Side-chain recognition between a minibinder and a MafI family immunity protein

The binder covers a surface made of several strands, a neighbouring helix and the surrounding loops on its target, a MafI family immunity protein from Pseudomonadota. Nonpolar and charged side chains lie close together across this site.

Target sequence: MTEDQVPEFVDAIIATGCPISAVGHDIYVFAEIDLPDEDIDRVAAEIHAICERYGERDHLRLEIVAYLRSLGRFLDLPKDTVH

Starting binder, 94 residues: NPPPPRTLVILMPFVDPEGIWFLSLNVIHYSDGTITVPISKIYYVDGEFIYETLDEVPVENALERVRELFPGISDPEFIRVIRALLERLKRKLQ

Predicted complex (target, then binder):
């Protein structure tokens, strides 16, 4: 996958109904899928097919996270800080 | 009619030389009040989406069990994210 394909990839995942979200600096997840088991299997298969179509994307995690954040798709997770 | 089980799923994608697979952390709230986490590996073989449950543990033990089952997931940020997501899902089921 190339950097130019990042919006296309993310938009395809979103079109499945998946709540794809940016978390932290360079991680994105498909989290909080609250569907019946049958629908979860279908959504997971659709996500897998999209991931397979676009191929390797680990080198683009920062770009994917940036695009997700630009869409307002992020989860605020507690930071592991000592204060 | 009893309500359907509440199921919340975290899917985290990974890419290996063998292909694309997902870590699935399902959260199940049983009628006796216990909350468990089936820990599964999901992958695609011969036109089928295979859901291989490796263990099911109490939610309190889930992070330690994931570390035992997937020692290759050692990135501290990834571990922090898994922990935070499990705590978030646990609170939503309470």
């Amino acid at each position: 996958m190339t950097e130019d394909q990042v919006p296309e990839f993310v938009d395809a995942i979103i079109a499945t109904g998946c709540p794809i979200s940016a978390v932290g600096h360079d991680i994105y997840v498909f989290a909080e899928i609250d569907l019946p088991d049958e629908d979860i299997d279908r959504v997971a298969a659709e996500i897998h097919a999209i991931c397979e179509r676009y191929g390797e994307r680990d080198h683009l995690r920062l770009e994917i996270v940036a695009y997700l954040r630009s869409l307002g798709r992020f989860l605020d997770l507690p930071k592991d800080t000592v204060h | 009619n009893p309500p359907p089980p509440r199921t919340l799923v975290i899917l985290m994608p990974f890419v290996d030389p063998e292909g694309i697979w997902f870590l699935s952390l399902n959260v199940i709230h049983y009628s006796d009040g216990t909350i468990t986490v089936p820990i599964s590996k999901i992958y695609y073989v011969d036109g089928e989406f295979i859901y291989e449950t490796l263990d099911e543990v109490p939610v309190e033990n889930a992070l330690e069990r994931v570390r035992e089952l997937f020692p290759g997931i050692s990135d501290p940020e990834f571990i922090r994210v898994i922990r935070a997501l499990l705590e978030r899902l646990k609170r939503k089921l309470q």

Every structure here is predicted, and every effect on binding is a judgement computed from the modelled interface, with nothing measured. Each design is compared with its parent, the best design up to that point. Target residues are marked as such; all others are the binder's.

1. With V to T at position 9 and N to K at position 26, the predicted grip on the target is tighter than before. In the binder's first strand, V9 only grazes the target, whereas T9 forms backbone hydrogen bonds with target E32 and I33 and rests against target I40. In the second strand, K26 makes a salt bridge to target D37, where N26 has no stable partner. Either change could account for the gain, and both are carried forward.

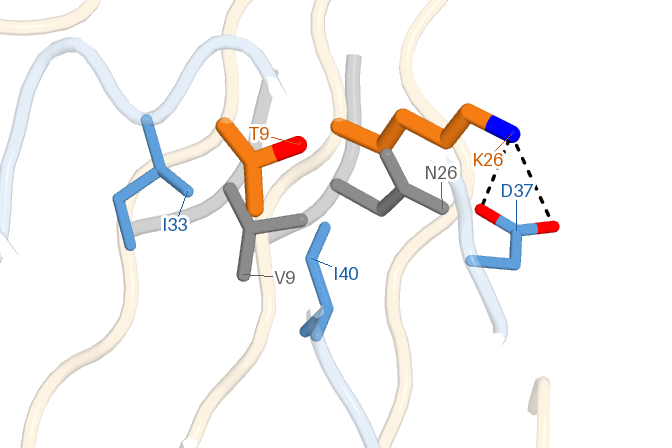
V to T at position 9 and N to K at position 26, with old side chains gray, new ones orange, and target I33, D37 and I40 blue. Only one of the repeated predictions is pictured each time, with dashes for its possible hydrogen bonds; the description keeps to bonds found in a majority of the models.

2. The design with F to L at position 49 is predicted to bind about as well as its parent. This fourth-strand residue faces the target helix, and leucine keeps the contacts with target A44 and A45 while giving up target D41. The aromatic ring appears dispensable, but the parent stays.

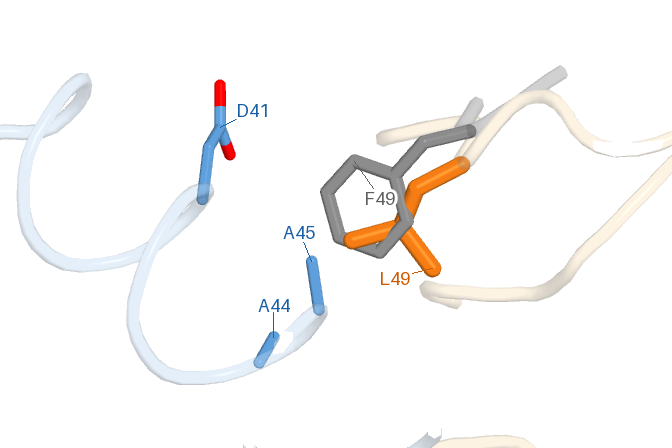
F to L at position 49, beside target D41, A44 and A45.

3. Under L to K at position 8 and P to M at position 13, both in the first strand, modelled binding is preserved. K8 still lies against target E32 and D34 and adds a salt bridge to the latter. M13 meets target Y28 and C51 in place of target F30. The new contacts bring no net advantage, and neither replacement is kept.

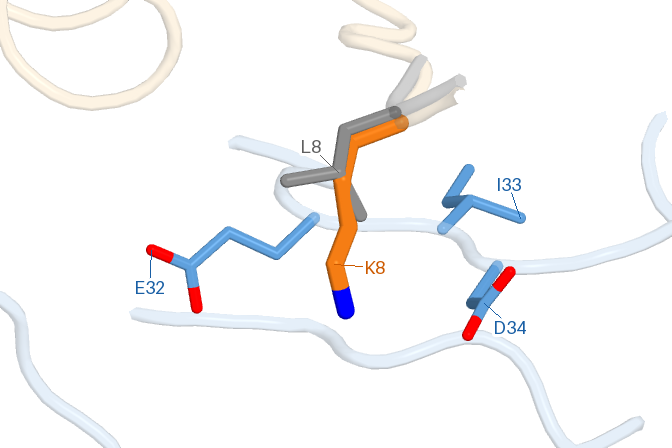
L to K at position 8, beside target E32, I33 and D34.

4. With R to P at position 88 and K to L at position 92, the modelled complex seems more loosely bound. Both salt bridges from the binder's second helix to target E32 disappear: P88 touches target L75, and L92 has no lasting contact. The binder also shifts, and T9 loses its backbone bond to target I33. Lost charge pairing and proline's disturbance of a helix are both plausible causes. The parent stays.

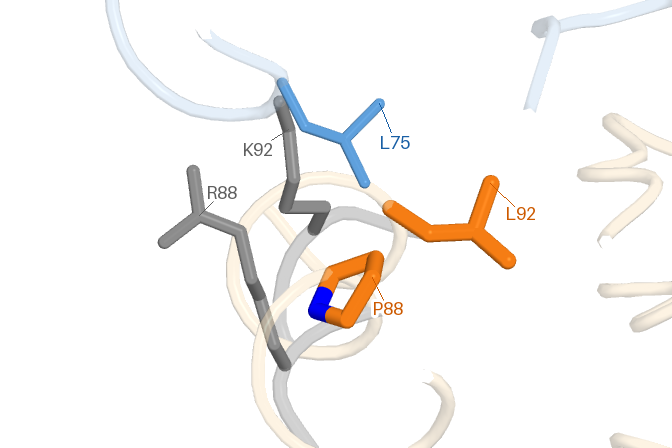
R to P at position 88 and K to L at position 92 near target L75, with the old binder laid onto the new pose.

5. After F to W at position 22 and L to F at position 85, computed binding is reduced. F22, in the second strand, sits against A44, I47 and H48 of the target helix, while W22 meets only target F30. In the second helix, F85 adds target V23 and L75 to leucine's contacts. The loss on the target helix may outweigh that extra packing, and the pair is dropped.

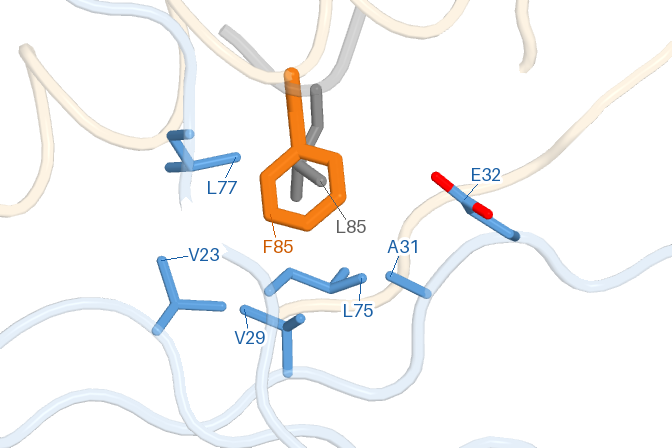
L to F at position 85, among target V23, V29, A31, L75 and L77.

6. The binder is modified by V to N at position 15 and Y to R at position 51, and its predicted affinity rises sharply. Y51, in the fourth strand, simply leans on target D41, whereas R51 forms salt bridges with target D37 and D41. Position 15, in the first strand, only brushes the target in either form. Charge pairing with the acidic helix is thus the likelier explanation, though it is not tested alone. Both replacements enter the parent.

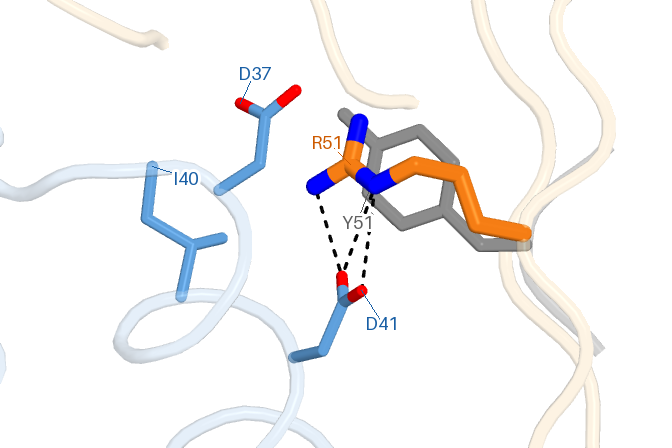
Y to R at position 51, beside target D37, I40 and D41.

7. With R to M at position 83 and L to P at position 89, the predicted grip is far looser. These second-helix positions lose their contacts with target T81 and E32, respectively, and R51 loses its bridge to target D37. Proline lacks the amide hydrogen that a helix needs and may distort this one, but its share of the loss is unknown. The parent stays.

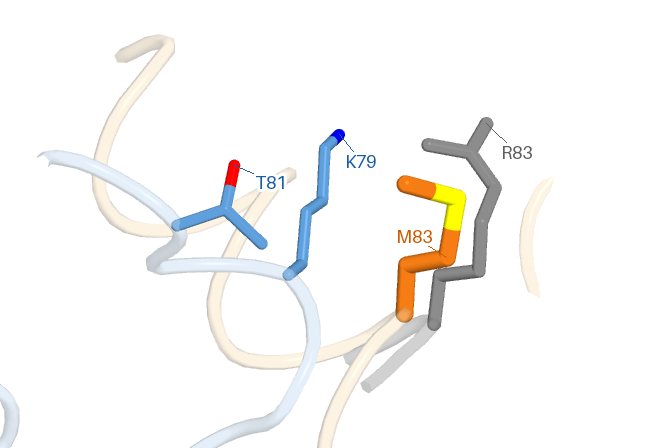
R to M at position 83, near target K79 and T81.

8. The design with Y to F at position 44 and A to F at position 84 is predicted to be a stronger binder. In the second helix, A84 reaches only target L77, while F84 spreads over target V23, L75, L77 and P78, probably burying more nonpolar surface. In the third strand, F44 keeps target H48 and adds target A45. Elsewhere N15 gains a hydrogen bond to target D58, and F49 trades its contacts for target D41. Both replacements are kept.

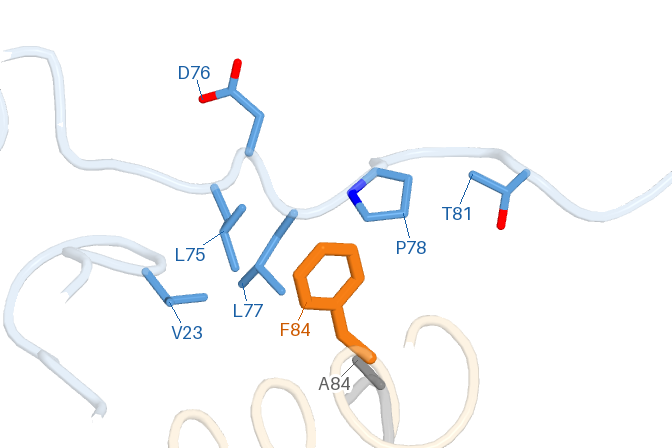
A to F at position 84, among target V23, L75, L77 and P78.

9. Under T to M at position 9, modelled binding is impaired. M9 retains the backbone bonds to target E32 and I33 and the packing against target I40. The only loss is a distant one, between N15 and target D58, so the contacts do not readily explain the result. T9 remains.

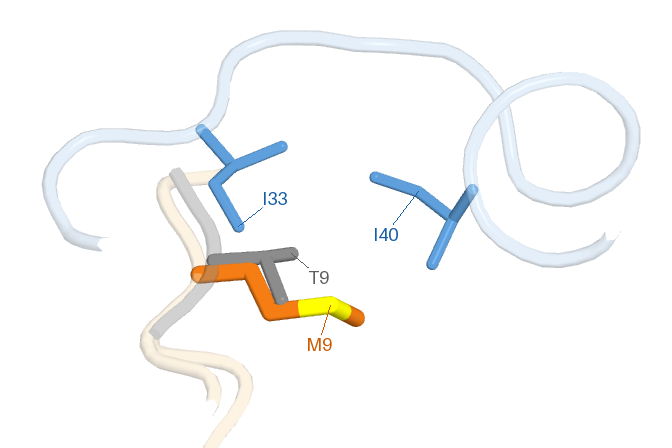
T to M at position 9, beside target I33 and I40.

10. With L to A at position 11 and F to I at position 44, the modelled complex seems much more loosely bound. L11, in the first strand, fits against target F30, I33 and I40. Alanine keeps the backbone pairing and contact with target F30 but cannot reach the two isoleucines. I44 holds target H48 and loses target A45. Thinner nonpolar packing at both sites probably matters, and the parent stays.

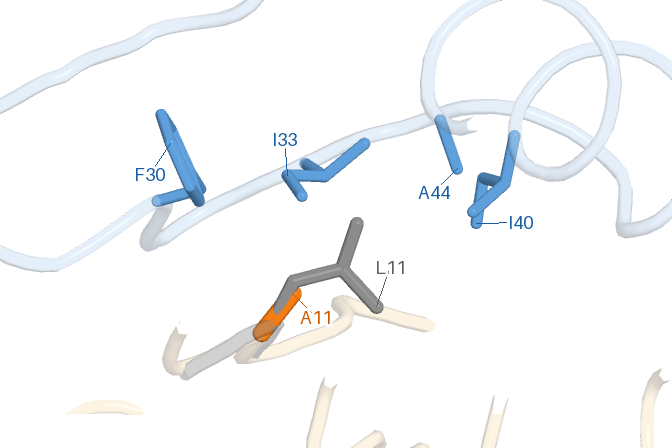
L to A at position 11, beside target F30, I33 and I40.

11. After F to H at position 44 and E to Q at position 77, computed binding is reduced. The more polar H44 also keeps target H48 without target A45. In the second helix, Q77 still lies on target I27, but a hydrogen bond to target D26 replaces the one to the backbone of target H25. Either change may be responsible, and neither is kept.

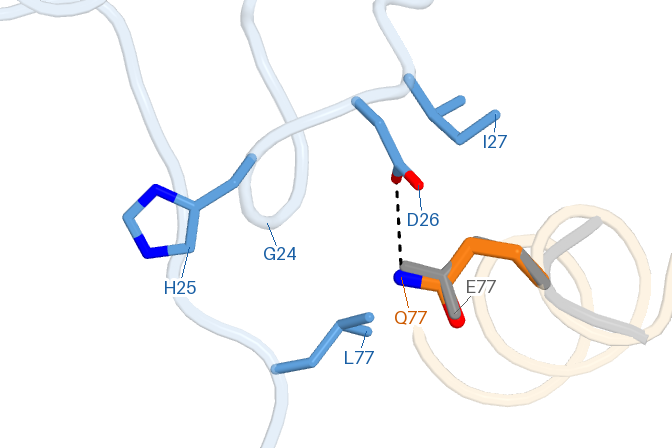
E to Q at position 77, near target H25, D26 and I27.

12. The binder is modified by L to I at position 11, and its predicted affinity falls. I11 keeps the backbone pairing and touches target F30 and I33, but misses target I40. Since the two side chains are isomers, shape seems to count: branching next to the backbone may suit this space less well. L11 remains.

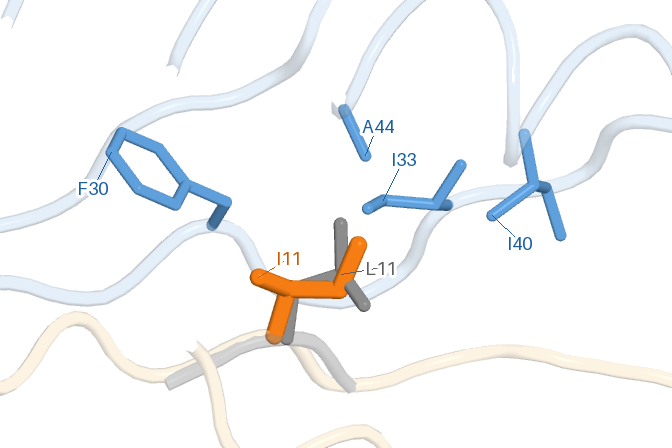
L to I at position 11, beside target F30, I33 and I40.

13. With F to E at position 78, the predicted grip is tighter. Either side chain lies against target I27 from the second helix, no new salt bridge appears, and N15 loses its hydrogen bond to target D58. The contacts leave the gain unexplained. E78 is carried forward.

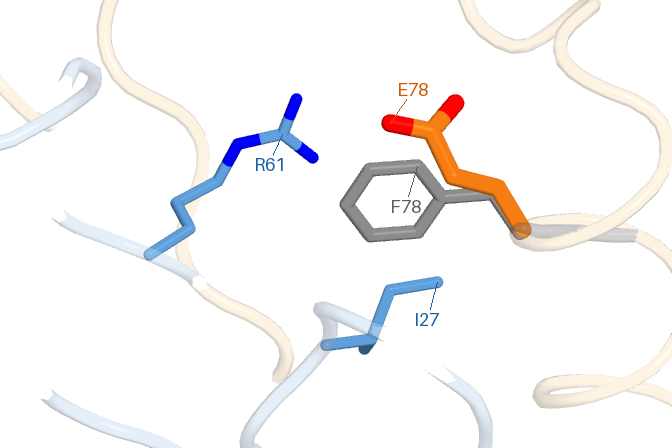
F to E at position 78, near target I27 and R61.

14. The design with I to D at position 20 and F to V at position 22 is predicted to be a far weaker binder. In the parent's second strand, I20 covers target H48 and C51, and F22 covers target F30, A44 and I47. All this packing vanishes. D20 forms a salt bridge with target R57, apparently poor compensation for the uncovered surface. The parent stays.

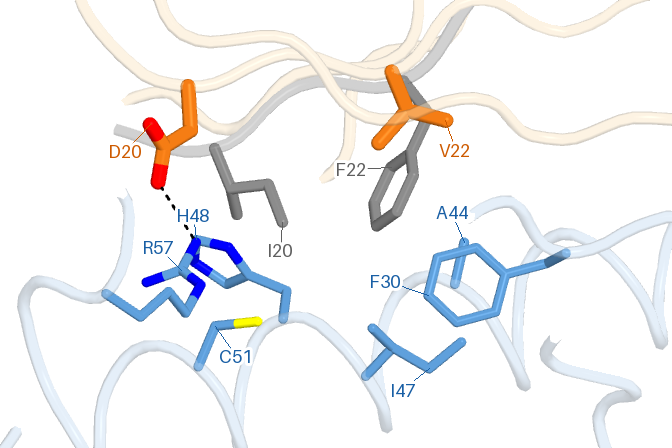
I to D at position 20 and F to V at position 22, with target F30, I47, H48, C51 and R57.

15. Under P to Y at position 13 and I to V at position 42, modelled binding is severely impaired. P13 nestles against the rings of target Y28 and F30; the bulkier Y13 instead hydrogen-bonds to target R57, which loses its bond to N15. In the third strand, the shorter V42 scarcely reaches target A44, on which I42 rests. Both packing losses may contribute, and the pair is dropped.

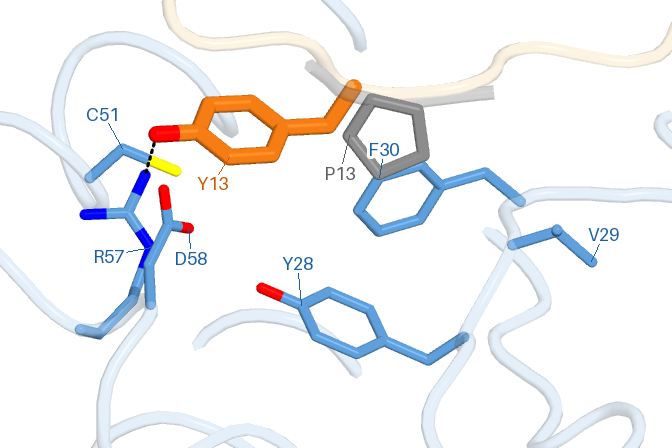
P to Y at position 13, near target Y28, F30 and R57.

16. With T to Y at position 9 and F to L at position 49, the modelled complex seems more tightly bound. Y9 keeps the backbone bonds and the contact with target I40, extends over target I33 and D37, and hydrogen-bonds to the latter. L49 touches target A45 as well as target D41. The neutral result for L49 in design 2 points toward tyrosine as the cause, although that parent differs. Both are kept.

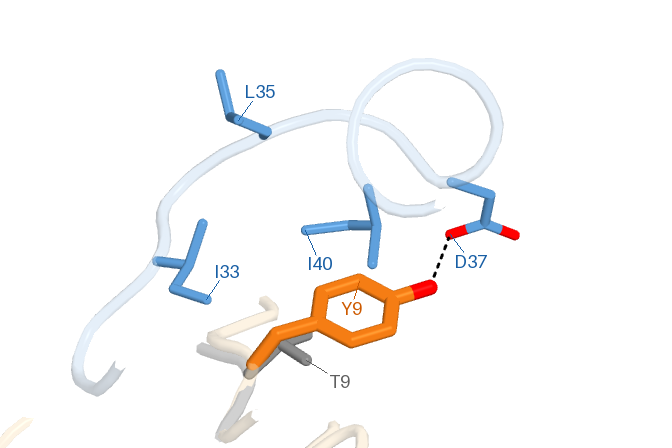
T to Y at position 9, beside target I33, D37 and I40.

17. After I to H at position 20 and F to L at position 22, computed binding is reduced. H20 retains target C51 but loses target H48, and L22 retains target F30 and A44 but loses target I47. Less complete coverage of the target helix is again a likely cause. The parent stays.

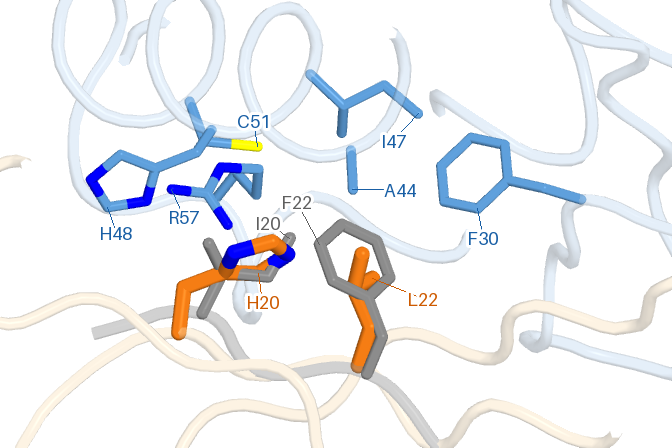
I to H at position 20 and F to L at position 22, with target F30, A44, I47, H48 and C51.

18. The binder is modified by I to Y at position 20 and K to R at position 26, and its predicted affinity falls. R26 preserves the salt bridge to target D37. Y20 keeps target H48 and C51 and also reaches target R57, whose hydrogen bond to N15 is lost. The ring may crowd that bond, but the contacts offer little other explanation. Neither replacement is kept.

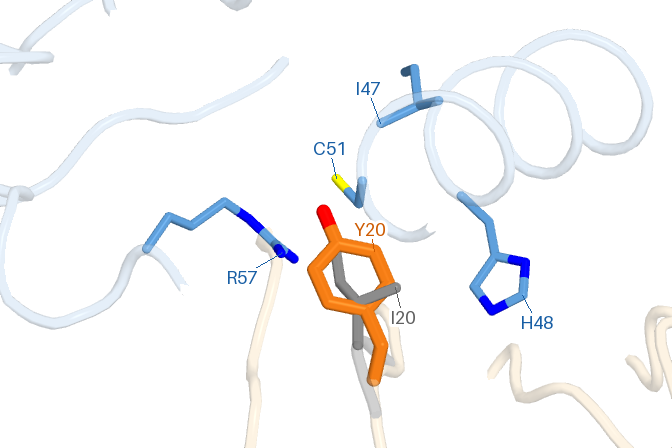
I to Y at position 20, near target H48, C51 and R57.

Design 16 is the best overall and is predicted to bind far better than the start. It carries Y9, N15, K26, F44, L49, R51, E78 and F84.

Final sequence: NPPPPRTLYILMPFNDPEGIWFLSLKVIHYSDGTITVPISKIYFVDGELIRETLDEVPVENALERVRELFPGISDPEEIRVIRFLLERLKRKLQ

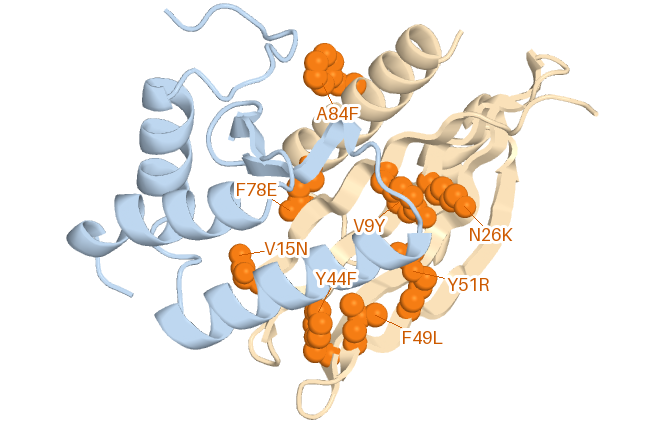
The final complex, with the target pale blue, the binder pale orange and the side chains that differ from the start as orange spheres.

The predictions favor a binder whose first strand pairs with the backbone of target F30, E32 and I33, with tyrosine at position 9, leucine at 11 and a nonpolar residue such as proline at 13. They favor covering the target helix with I20, F22, I42 and F44, and the patch around target L77 with a large nonpolar side chain such as F84. Positive charges suit the acidic residues: K26 and R51 for target D37 and D41, and R88 and K92 for target E32. Position 49 accepts leucine or phenylalanine, and position 78 prefers glutamate to phenylalanine for no evident reason.

The predictions disfavor methionine at position 9 and isoleucine at 11. On the less direct evidence of paired replacements, they also argue against proline in the second helix, smaller or more polar side chains in the nonpolar core of the interface, tryptophan at 22, and tyrosine at 13 or 20.